Side-chain preferences of a minibinder against the methylase UbiE

The surface covered by the binder ran along the edges of two β-strands of the target, across the neighbouring loops and onto a largely nonpolar patch bordered by helices. The target was the ubiquinone/menaquinone biosynthesis C-methylase UbiE from Actinomycetes, and the binder was a 63-residue miniprotein that paired its first and fourth strands with those edges and laid its helix on the patch. All structures and effects on binding were computed, and none was measured.

Target sequence: MIDPIPLHVERAAALPGVTAVAGDARRLPYPDAVMDAVLLLGPLYHLGERADRVRALREARRVVRPGGPVAAATINRHAATLGTICLGHYLREPERRAARSAAADGFMLSPGAGFTAYFHDPDEVPGEFADAGLPDPVRYGVEGAFWLYGDMDDWLDDPWRRSLVLDAQRSMETEPTLLGVSGHMLTVGVADG

Starting binder: MKKVLLIMQDKEGPASLRFINKNGEEVFSVTVPPSDVDTLVEFTLTDDDVDDFLENVPPHIFR

The predicted pose of the binder on its target:
């Protein structure tokens, strides 16, 4: 079971066998083929240029062993609109404007902050993986539609109901018609030798 | 034993990952503060834990 909790990197770095350092996904400080798996949870959200996202994926492919997986998370194109409506914030013109910018071309331009994240069309992700040497990746809906349900916290707070929702999402996570409604998508490719 | 590289970033809020294996044991957790740069996190998993981790990565990463 994976559960998000707010822990500082310094605390996690104190655990045996864990190291954490600042870096750049586009230029990883590791030799070729030294990792059994690479996960990118966030870097692609913050690289607005396609070439930069491909560069990050190519670096991940470089450092993972042949046949090893590379998984990368992306935010879906319409997640800001859907989420902003669910929170009731779409009534606020600045938040509505930011959601509309993400929906239009993927660039979320947040009030006072400018570009904050890139929201992928789900259909463009396989091409970015392929260009990085990770052909024919598999796309998984992370939340599916369930993040949009108003009473989902109640489901997730009960262990049995939580297991039922997670099983339901797992059964639908690769359905093509449900990928884009998810808030996040996780795409997994395998480095060919 | 398998070596995993986790690359995390979130400009607007903390990013975190917590992996609890099928026995209810916390194998790994990390939280990074909001940042304009990536955090590179290396960790190792036993073969039993890595199989569980890789088979369940989509549900485990975000829940």
């Amino acid at each position: 079971m994976i559960d998000p909790i707010p822990l500082h990197v310094e605390r996690a770095a104190a655990l045996p066998g864990v190291t954490a350092v600042a870096g750049d996904a586009r230029r990883l400080p590791y030799p070729d083929a030294v990792m059994d798996a690479v996960l990118l949870l966030g870097p692609l959200y913050h690289l607005g240029e396609r070439a930069d996202r491909v560069r990050a994926l190519r670096e991940a492919r470089r450092v993972v062993r042949p046949g090893g997986p590379v998984a990368a998370a992306t935010i879906n194109r319409h997640a800001a609109t859907l989420g902003t409506i669910c929170l009731g914030h779409y009534l606020r013109e600045p938040e509505r404007r930011a959601a509309r910018s993400a929906a239009a071309d993927g660039f979320m331009l947040s009030p006072g902050a400018g570009f904050t994240a890139y929201f992928h069309d789900p259909d463009e992700v396989p091409g970015e993986f392929a260009d990085a040497g990770l052909p024919d990746p598999v796309r998984y809906g992370v939340e599916g539609a369930f993040w949009l349900y108003g009473d989902m916290d109640d489901w997730l707070d009960d262990p049995w109901r939580r297991s039922l929702v997670l099983d339901a999402q797992r059964s639908m996570e690769t359905e093509p018609t449900l990928l884009g409604v998810s808030g996040h998508m996780l795409t997994v490719g395998v480095a060919d030798g | 034993m398998k070596k995993v590289l986790l690359i995390m970033q979130d400009k607007e809020g903390p990013a975190s990952l917590r992996f609890i294996n099928k026995n209810g044991e916390e194998v790994f957790s990390v939280t990074v503060p909001p940042s304009d740069v990536d955090t590179l996190v290396e960790f190792t998993l036993t073969d039993d834990d890595v199989d569980d981790f890789l088979e369940n990565v989509p549900p485990h990463i975000f829940r």

Each mutant was made from, and compared with, the best binder so far, termed the incumbent.

His60Glu, in the binder's helix, ranked about level with the starting design. Neither histidine nor glutamate made a lasting contact with the target, so the new charge probably had little to act on. The starting design remained the incumbent.

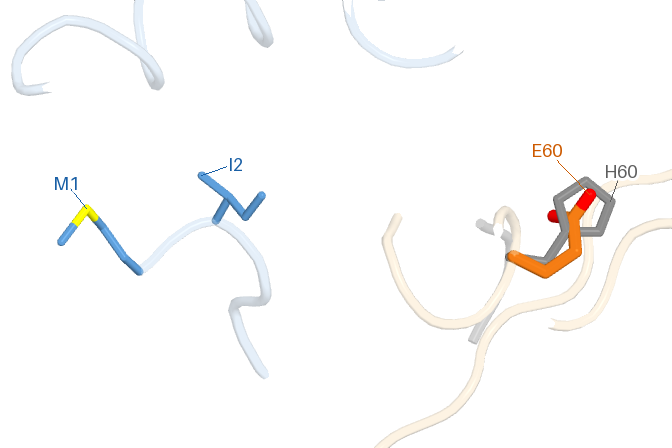
His60Glu is shown with target Met1 and Ile2, the old side chain in gray, the new one in orange and the target's residues in blue. These views use one predicted model apiece and draw its polar contacts as dashes; a bond that most other predictions lack is treated as absent in the text.

Leu40Phe, in the fourth strand, was expected to leave affinity unchanged and was not kept. Leucine formed a backbone hydrogen bond with target Val21 and lay against Val21, Gly23, Leu28, Pro29 and Tyr30. The ring preserved these contacts and also reached target Asp24 and Ala25, while binder Ile7 lost touch with Ala25. Leucine apparently already supplied enough nonpolar surface.

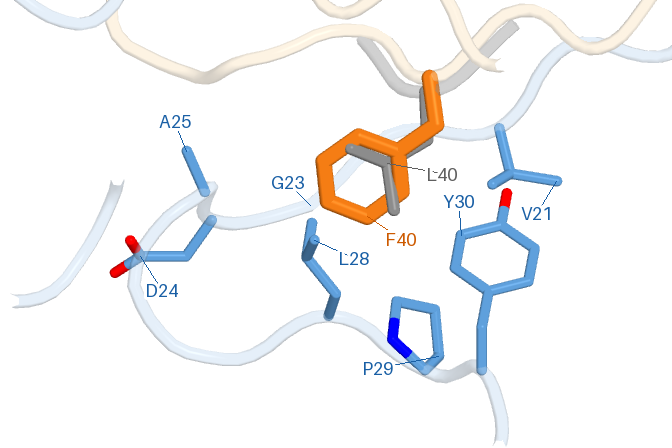
Leu40Phe is shown with target Val21, Gly23 to Ala25 and Leu28 to Tyr30.

Gln9Arg+His60Gln ranked much like the incumbent, which stayed in place. In the first strand, arginine retained the backbone bond to target Leu41 and the contact with His46, and added Pro43. Binder Gln60 only grazed target Leu166. Binder Arg63 also gained a salt bridge with target Asp157, but these additions brought no evident net advantage.

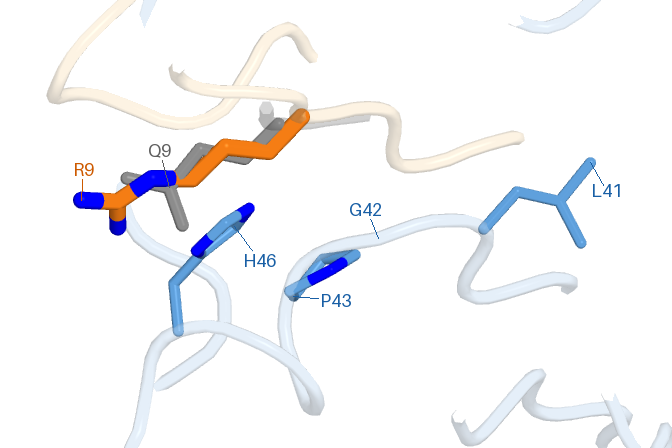
Gln9Arg is shown with target Leu41, Gly42, Pro43 and His46.

With Met1Lys, predicted affinity scarcely moved, and the mutation was set aside. The terminal methionine had only brushed target Asp36, and lysine found no stable partner despite being opposite in charge to that aspartate.

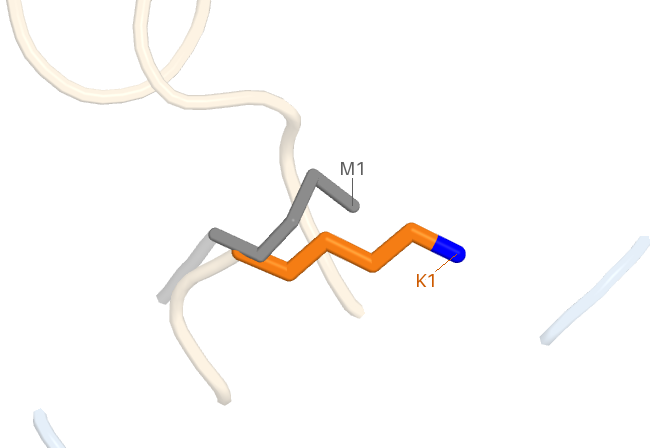
Met1Lys is shown with no target residue near enough to be drawn.

Asp38Arg, in the loop before the fourth strand, ranked far worse and was rejected. Aspartate had sat near the like charge of target Asp24 while hydrogen bonding to the backbone of Ala25. Arginine kept the backbone bond to target Gly23 and the packing against Asp24 and Pro43, but formed no salt bridge, lost the Ala25 bond and approached target Arg26. Binder Glu42 also parted from target Tyr30. The mutation may have exchanged one repulsion for another while crowding the loop.

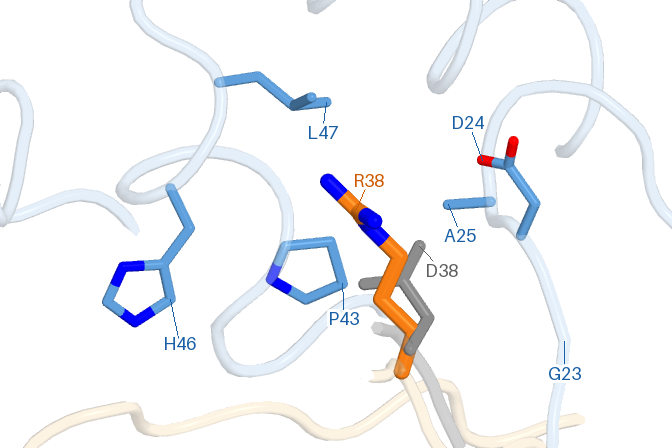
Asp38Arg is shown with target Gly23, Asp24, Ala25, Pro43, His46 and Leu47.

Lys11Gln+Leu40Gln was expected to reduce affinity and was discarded. Binder position 11 touched target His46 with either side chain. Gln40, however, held only target Val21, giving up Gly23, Leu28, Pro29 and Tyr30, and binder Glu42 again lost Tyr30. A polar amide is a poor match for such a nonpolar cluster, which made position 40 the likelier cause, although the mutations were not tested separately.

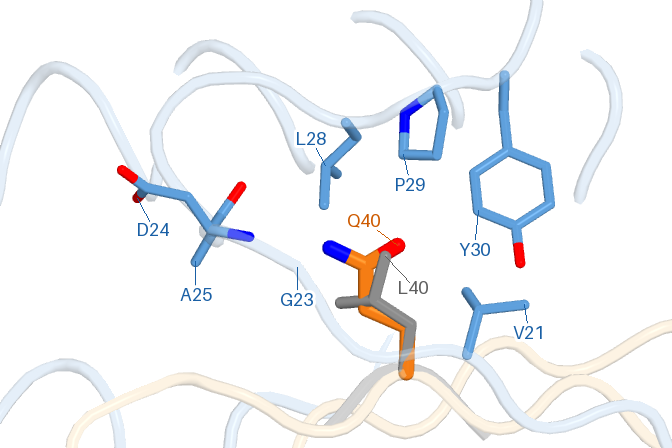
Leu40Gln is shown with target Val21, Gly23 to Ala25 and Leu28 to Tyr30.

Ile61Trp, at the end of the helix, ranked neither better nor worse and was not adopted. Isoleucine had rested on target Leu39, Leu41 and Leu186, whereas tryptophan lay against Glu143. The contacts did not explain why leaving the leucines carried no apparent cost.

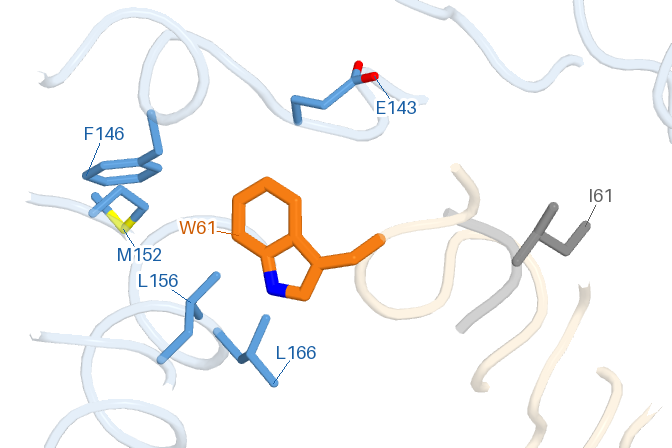
Ile61Trp is shown with target Glu143, Phe146, Met152, Leu156 and Leu166, the old binder overlaid on the new pose.

For Lys2Ala, no appreciable change in affinity was predicted, and the incumbent stood. Both residues touched target Asp36 from the start of the first strand, suggesting that lysine's length and charge contributed little there.

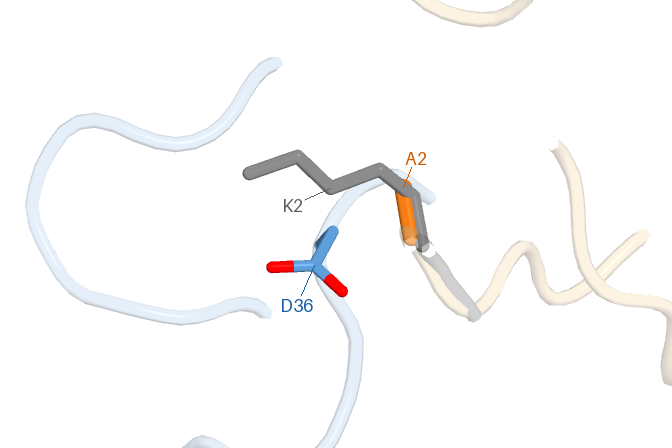
Lys2Ala is shown with target Asp36.

His60Phe ranked on a par with the incumbent and was not retained. Unlike histidine, phenylalanine settled against the target, at Glu143 and Leu166, but neighbouring binder Ile61 lost target Leu41. One contact may simply have been traded for another.

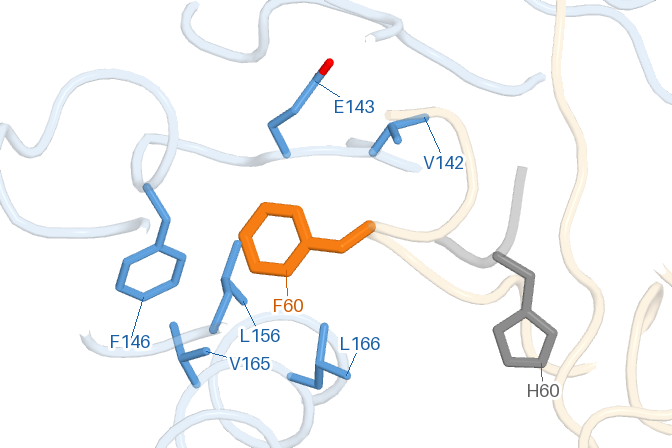
His60Phe is shown with target Val142, Glu143, Phe146, Leu156, Val165 and Leu166, the old binder overlaid on the new pose.

Leu5Lys+Val32Leu was expected to reduce affinity greatly and was rejected. The mutant could not be placed reliably on the target, so its contacts were unknown. Binder Leu5 had occupied the middle of the first strand, with backbone bonds to target Ala37 and Leu39 and its side chain among Tyr30, Met35 and Val38. Binder Val32 had hardly reached target Val9. Burying a charge at position 5 was the more plausible cause, though the pair did not isolate it.

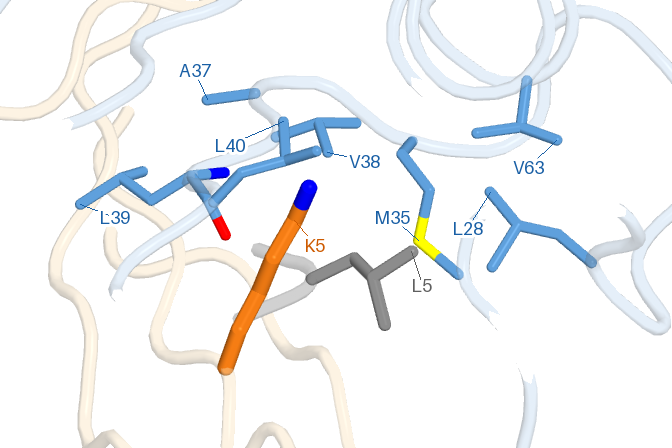
Leu5Lys is shown with target Leu28, Met35, Ala37 to Leu40 and Val63, the mutant overlaid on the earlier design's pose.

Pro59Glu, in the helix, ranked better and became the incumbent. Proline had touched target Arg170, whereas glutamate lay against Leu166. Binder Leu54 and Val57 gained contacts with target Ala37 and Leu39, respectively, as did binder Phe43 with target Val18. Glutamate itself formed no salt bridge, so the benefit may have come from replacing the second of two consecutive prolines, which restored a backbone amide hydrogen and perhaps let the helix sit more closely.

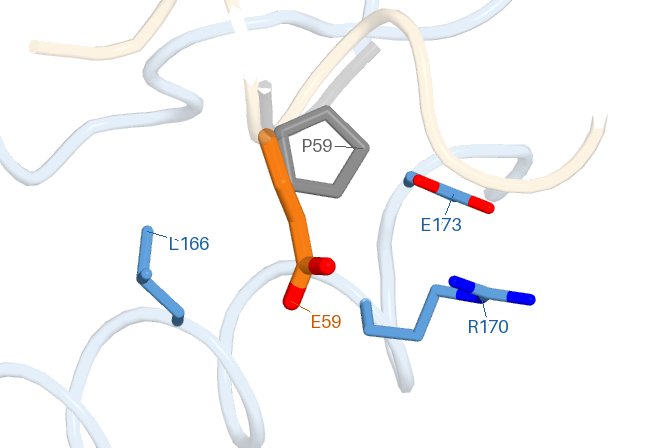
Pro59Glu is shown with target Leu166, Arg170 and Glu173.

Val30Ile, in the third strand, left predicted affinity about where it was and was not carried forward. Valine had no persistent contact in the new incumbent, and the longer isoleucine reached target Val9. This peripheral contact was presumably too small to matter.

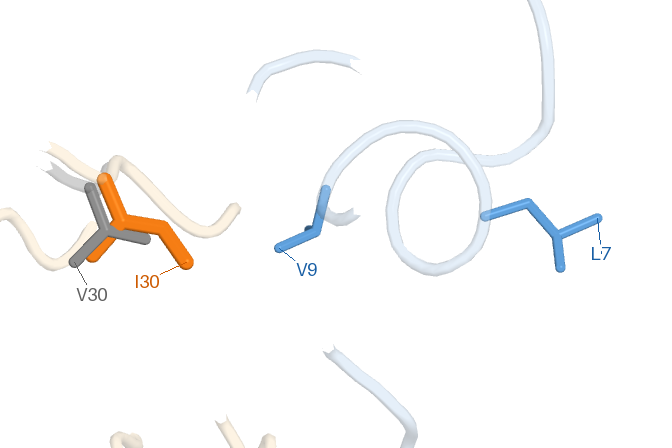
Val30Ile is shown with target Leu7 and Val9.

Asp38Pro+Ile61Leu was expected to enhance affinity, and both mutations joined Pro59Glu in the incumbent. Proline kept the backbone bond to target Gly23 and the contact with Pro43, while shedding both the repulsion from Asp24 and the bond to Ala25. Leu61 touched target Leu41 and Val142, as isoleucine had in the preceding incumbent, and binder Phe62 moved from target Val142 to Phe146. A compact, neutral residue that stiffened the loop could explain the gain, but leucine's share could not be separated. The result also suggested that losing the Ala25 bond was not enough to account for the penalty of Asp38Arg.

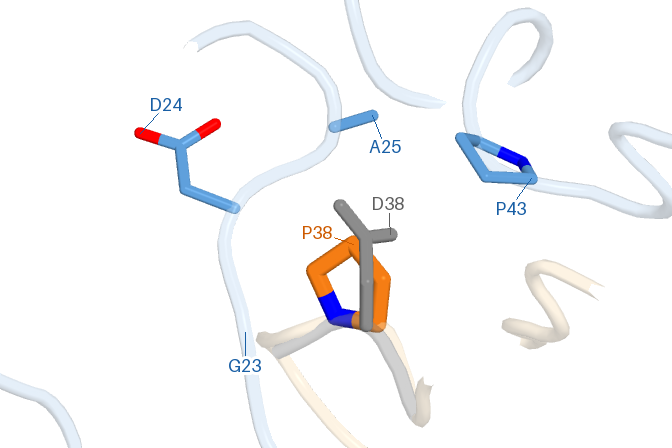
Asp38Pro is shown with target Gly23, Asp24, Ala25 and Pro43.

Val37Met, in the same loop, ranked about equal to the incumbent and was dropped. Methionine lay against target Ala22 and Gly23, which valine had only skimmed, but binder Glu42 lost its hydrogen bond and packing with target Tyr30. The changes may have cancelled, or both may have been minor.

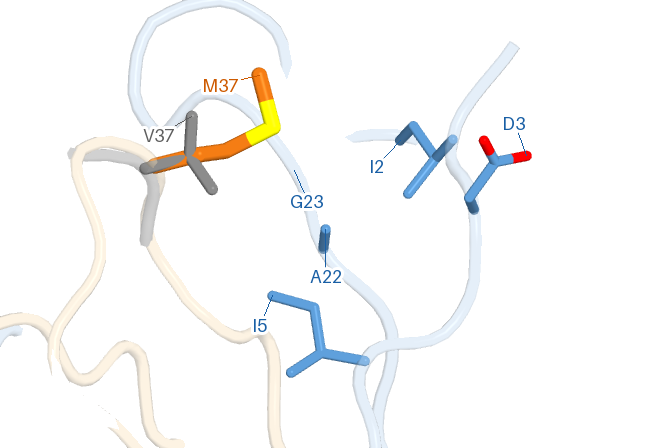
Val37Met is shown with target Ile2, Asp3, Ile5, Ala22 and Gly23.

With Phe43Val, in the fourth strand, the binder ranked better, and this mutant became the incumbent. Phenylalanine had made only glancing contact with target Gly17 and Val18. Valine packed against Val18, and binder Val4 gained target Ala37. Because β-branched residues favor extended backbones, the smaller side chain may have both steadied the strand and fitted its space more easily.

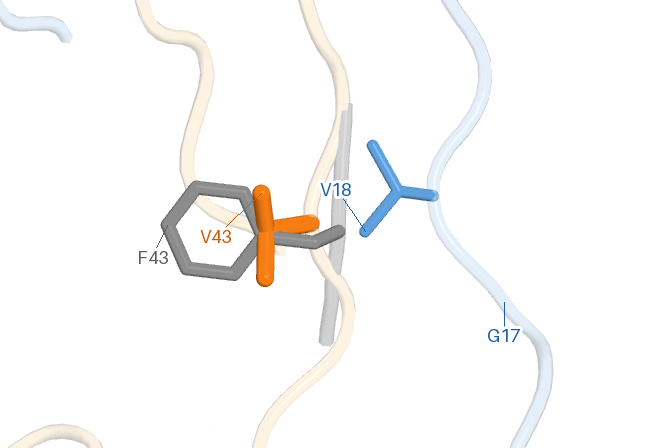
Phe43Val is shown with target Gly17 and Val18.

Leu40Phe, made on this new background, was again expected to have little effect on affinity, and leucine stayed. The ring gained target Asp24 and Ala25 but no longer packed against Val21, although the backbone bond survived. Binder Pro38 shifted from target Pro43 to Gly23, Asp24 and Ala25. The extra bulk seemed merely to redistribute the packing.

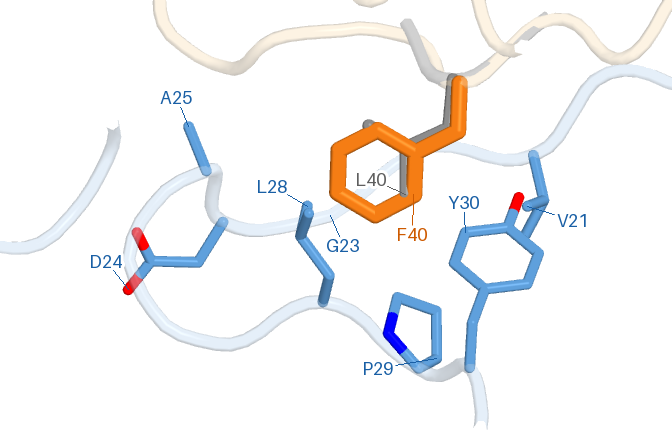
Leu40Phe is shown with target Val21, Gly23 to Ala25 and Leu28 to Tyr30.

Thr46Ile made no real difference to the ranking and was not kept. Neither residue engaged the target steadily from the loop after the fourth strand, so the added nonpolar surface probably went unused. A salt bridge between binder Glu55 and target Arg170 disappeared without evident penalty.

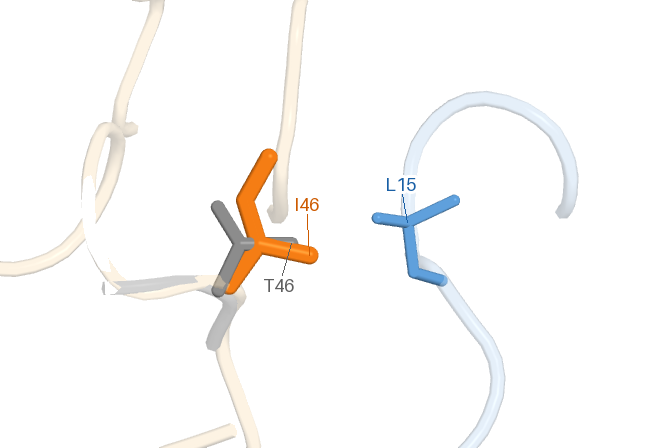
Thr46Ile is shown with target Leu15.

Leu6Tyr, in the first strand, ranked alongside the incumbent and did not replace it. Both side chains lay on target Leu39, and the hydroxyl found no partner on the target. Binder Leu17 and Leu54 gained contacts while Lys3, Glu42 and Glu55 lost some, apparently to no net effect.

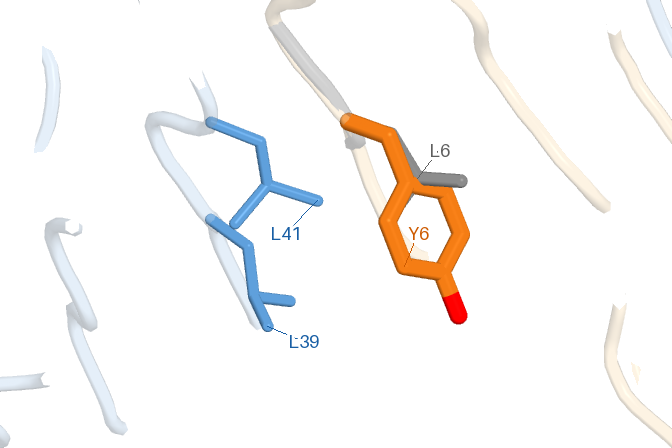
Leu6Tyr is shown with target Leu39 and Leu41.

The best design overall therefore carried Asp38Pro+Phe43Val+Pro59Glu+Ile61Leu. It ranked far better than the starting binder, and its interface was predicted with confidence.

Final binder: MKKVLLIMQDKEGPASLRFINKNGEEVFSVTVPPSDVPTLVEVTLTDDDVDDFLENVPEHLFR

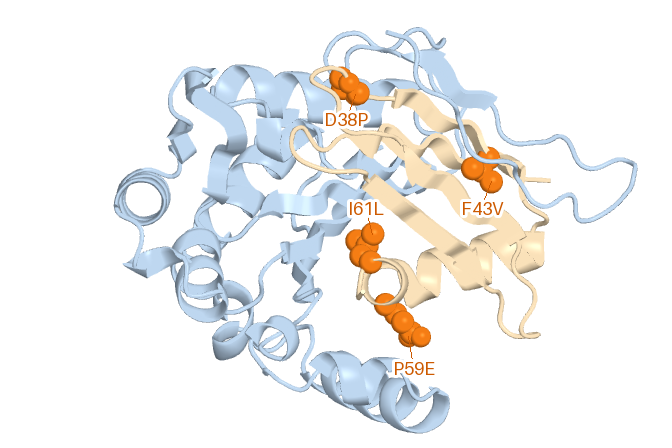
The final complex is shown with the target in pale blue, the binder in pale orange and the side chains that differ from the start as orange spheres.

Taken together, the predictions favored a binder anchored by backbone pairing, with its first strand along target Asp36 to Leu41, and its fourth strand and preceding loop along target Thr19 to Gly23. Nonpolar side chains at binder positions 5, 7 and 40 covered the target surface around Leu28 and Tyr30. Leucine and phenylalanine served equally at position 40, and valine was preferred to phenylalanine at 43. Position 38, near both target Asp24 and Arg26, appeared to suit a compact, uncharged residue, although proline was tested only together with Ile61Leu.

In the helix, the predictions favored glutamate over proline at position 59. Nonpolar binder residues Phe53, Val57, Pro58 and Leu61 covered the patch around target Leu39, Leu41 and Leu186, and the adjoining Phe62 reached target Phe146, Leu156 and Leu166. The changes they disfavored were arginine at binder position 38 and, on the evidence of paired mutations, a charge at 5 or a polar side chain at 40. Larger side chains at positions 30, 37, 40 and 60 added contacts without improving predicted affinity.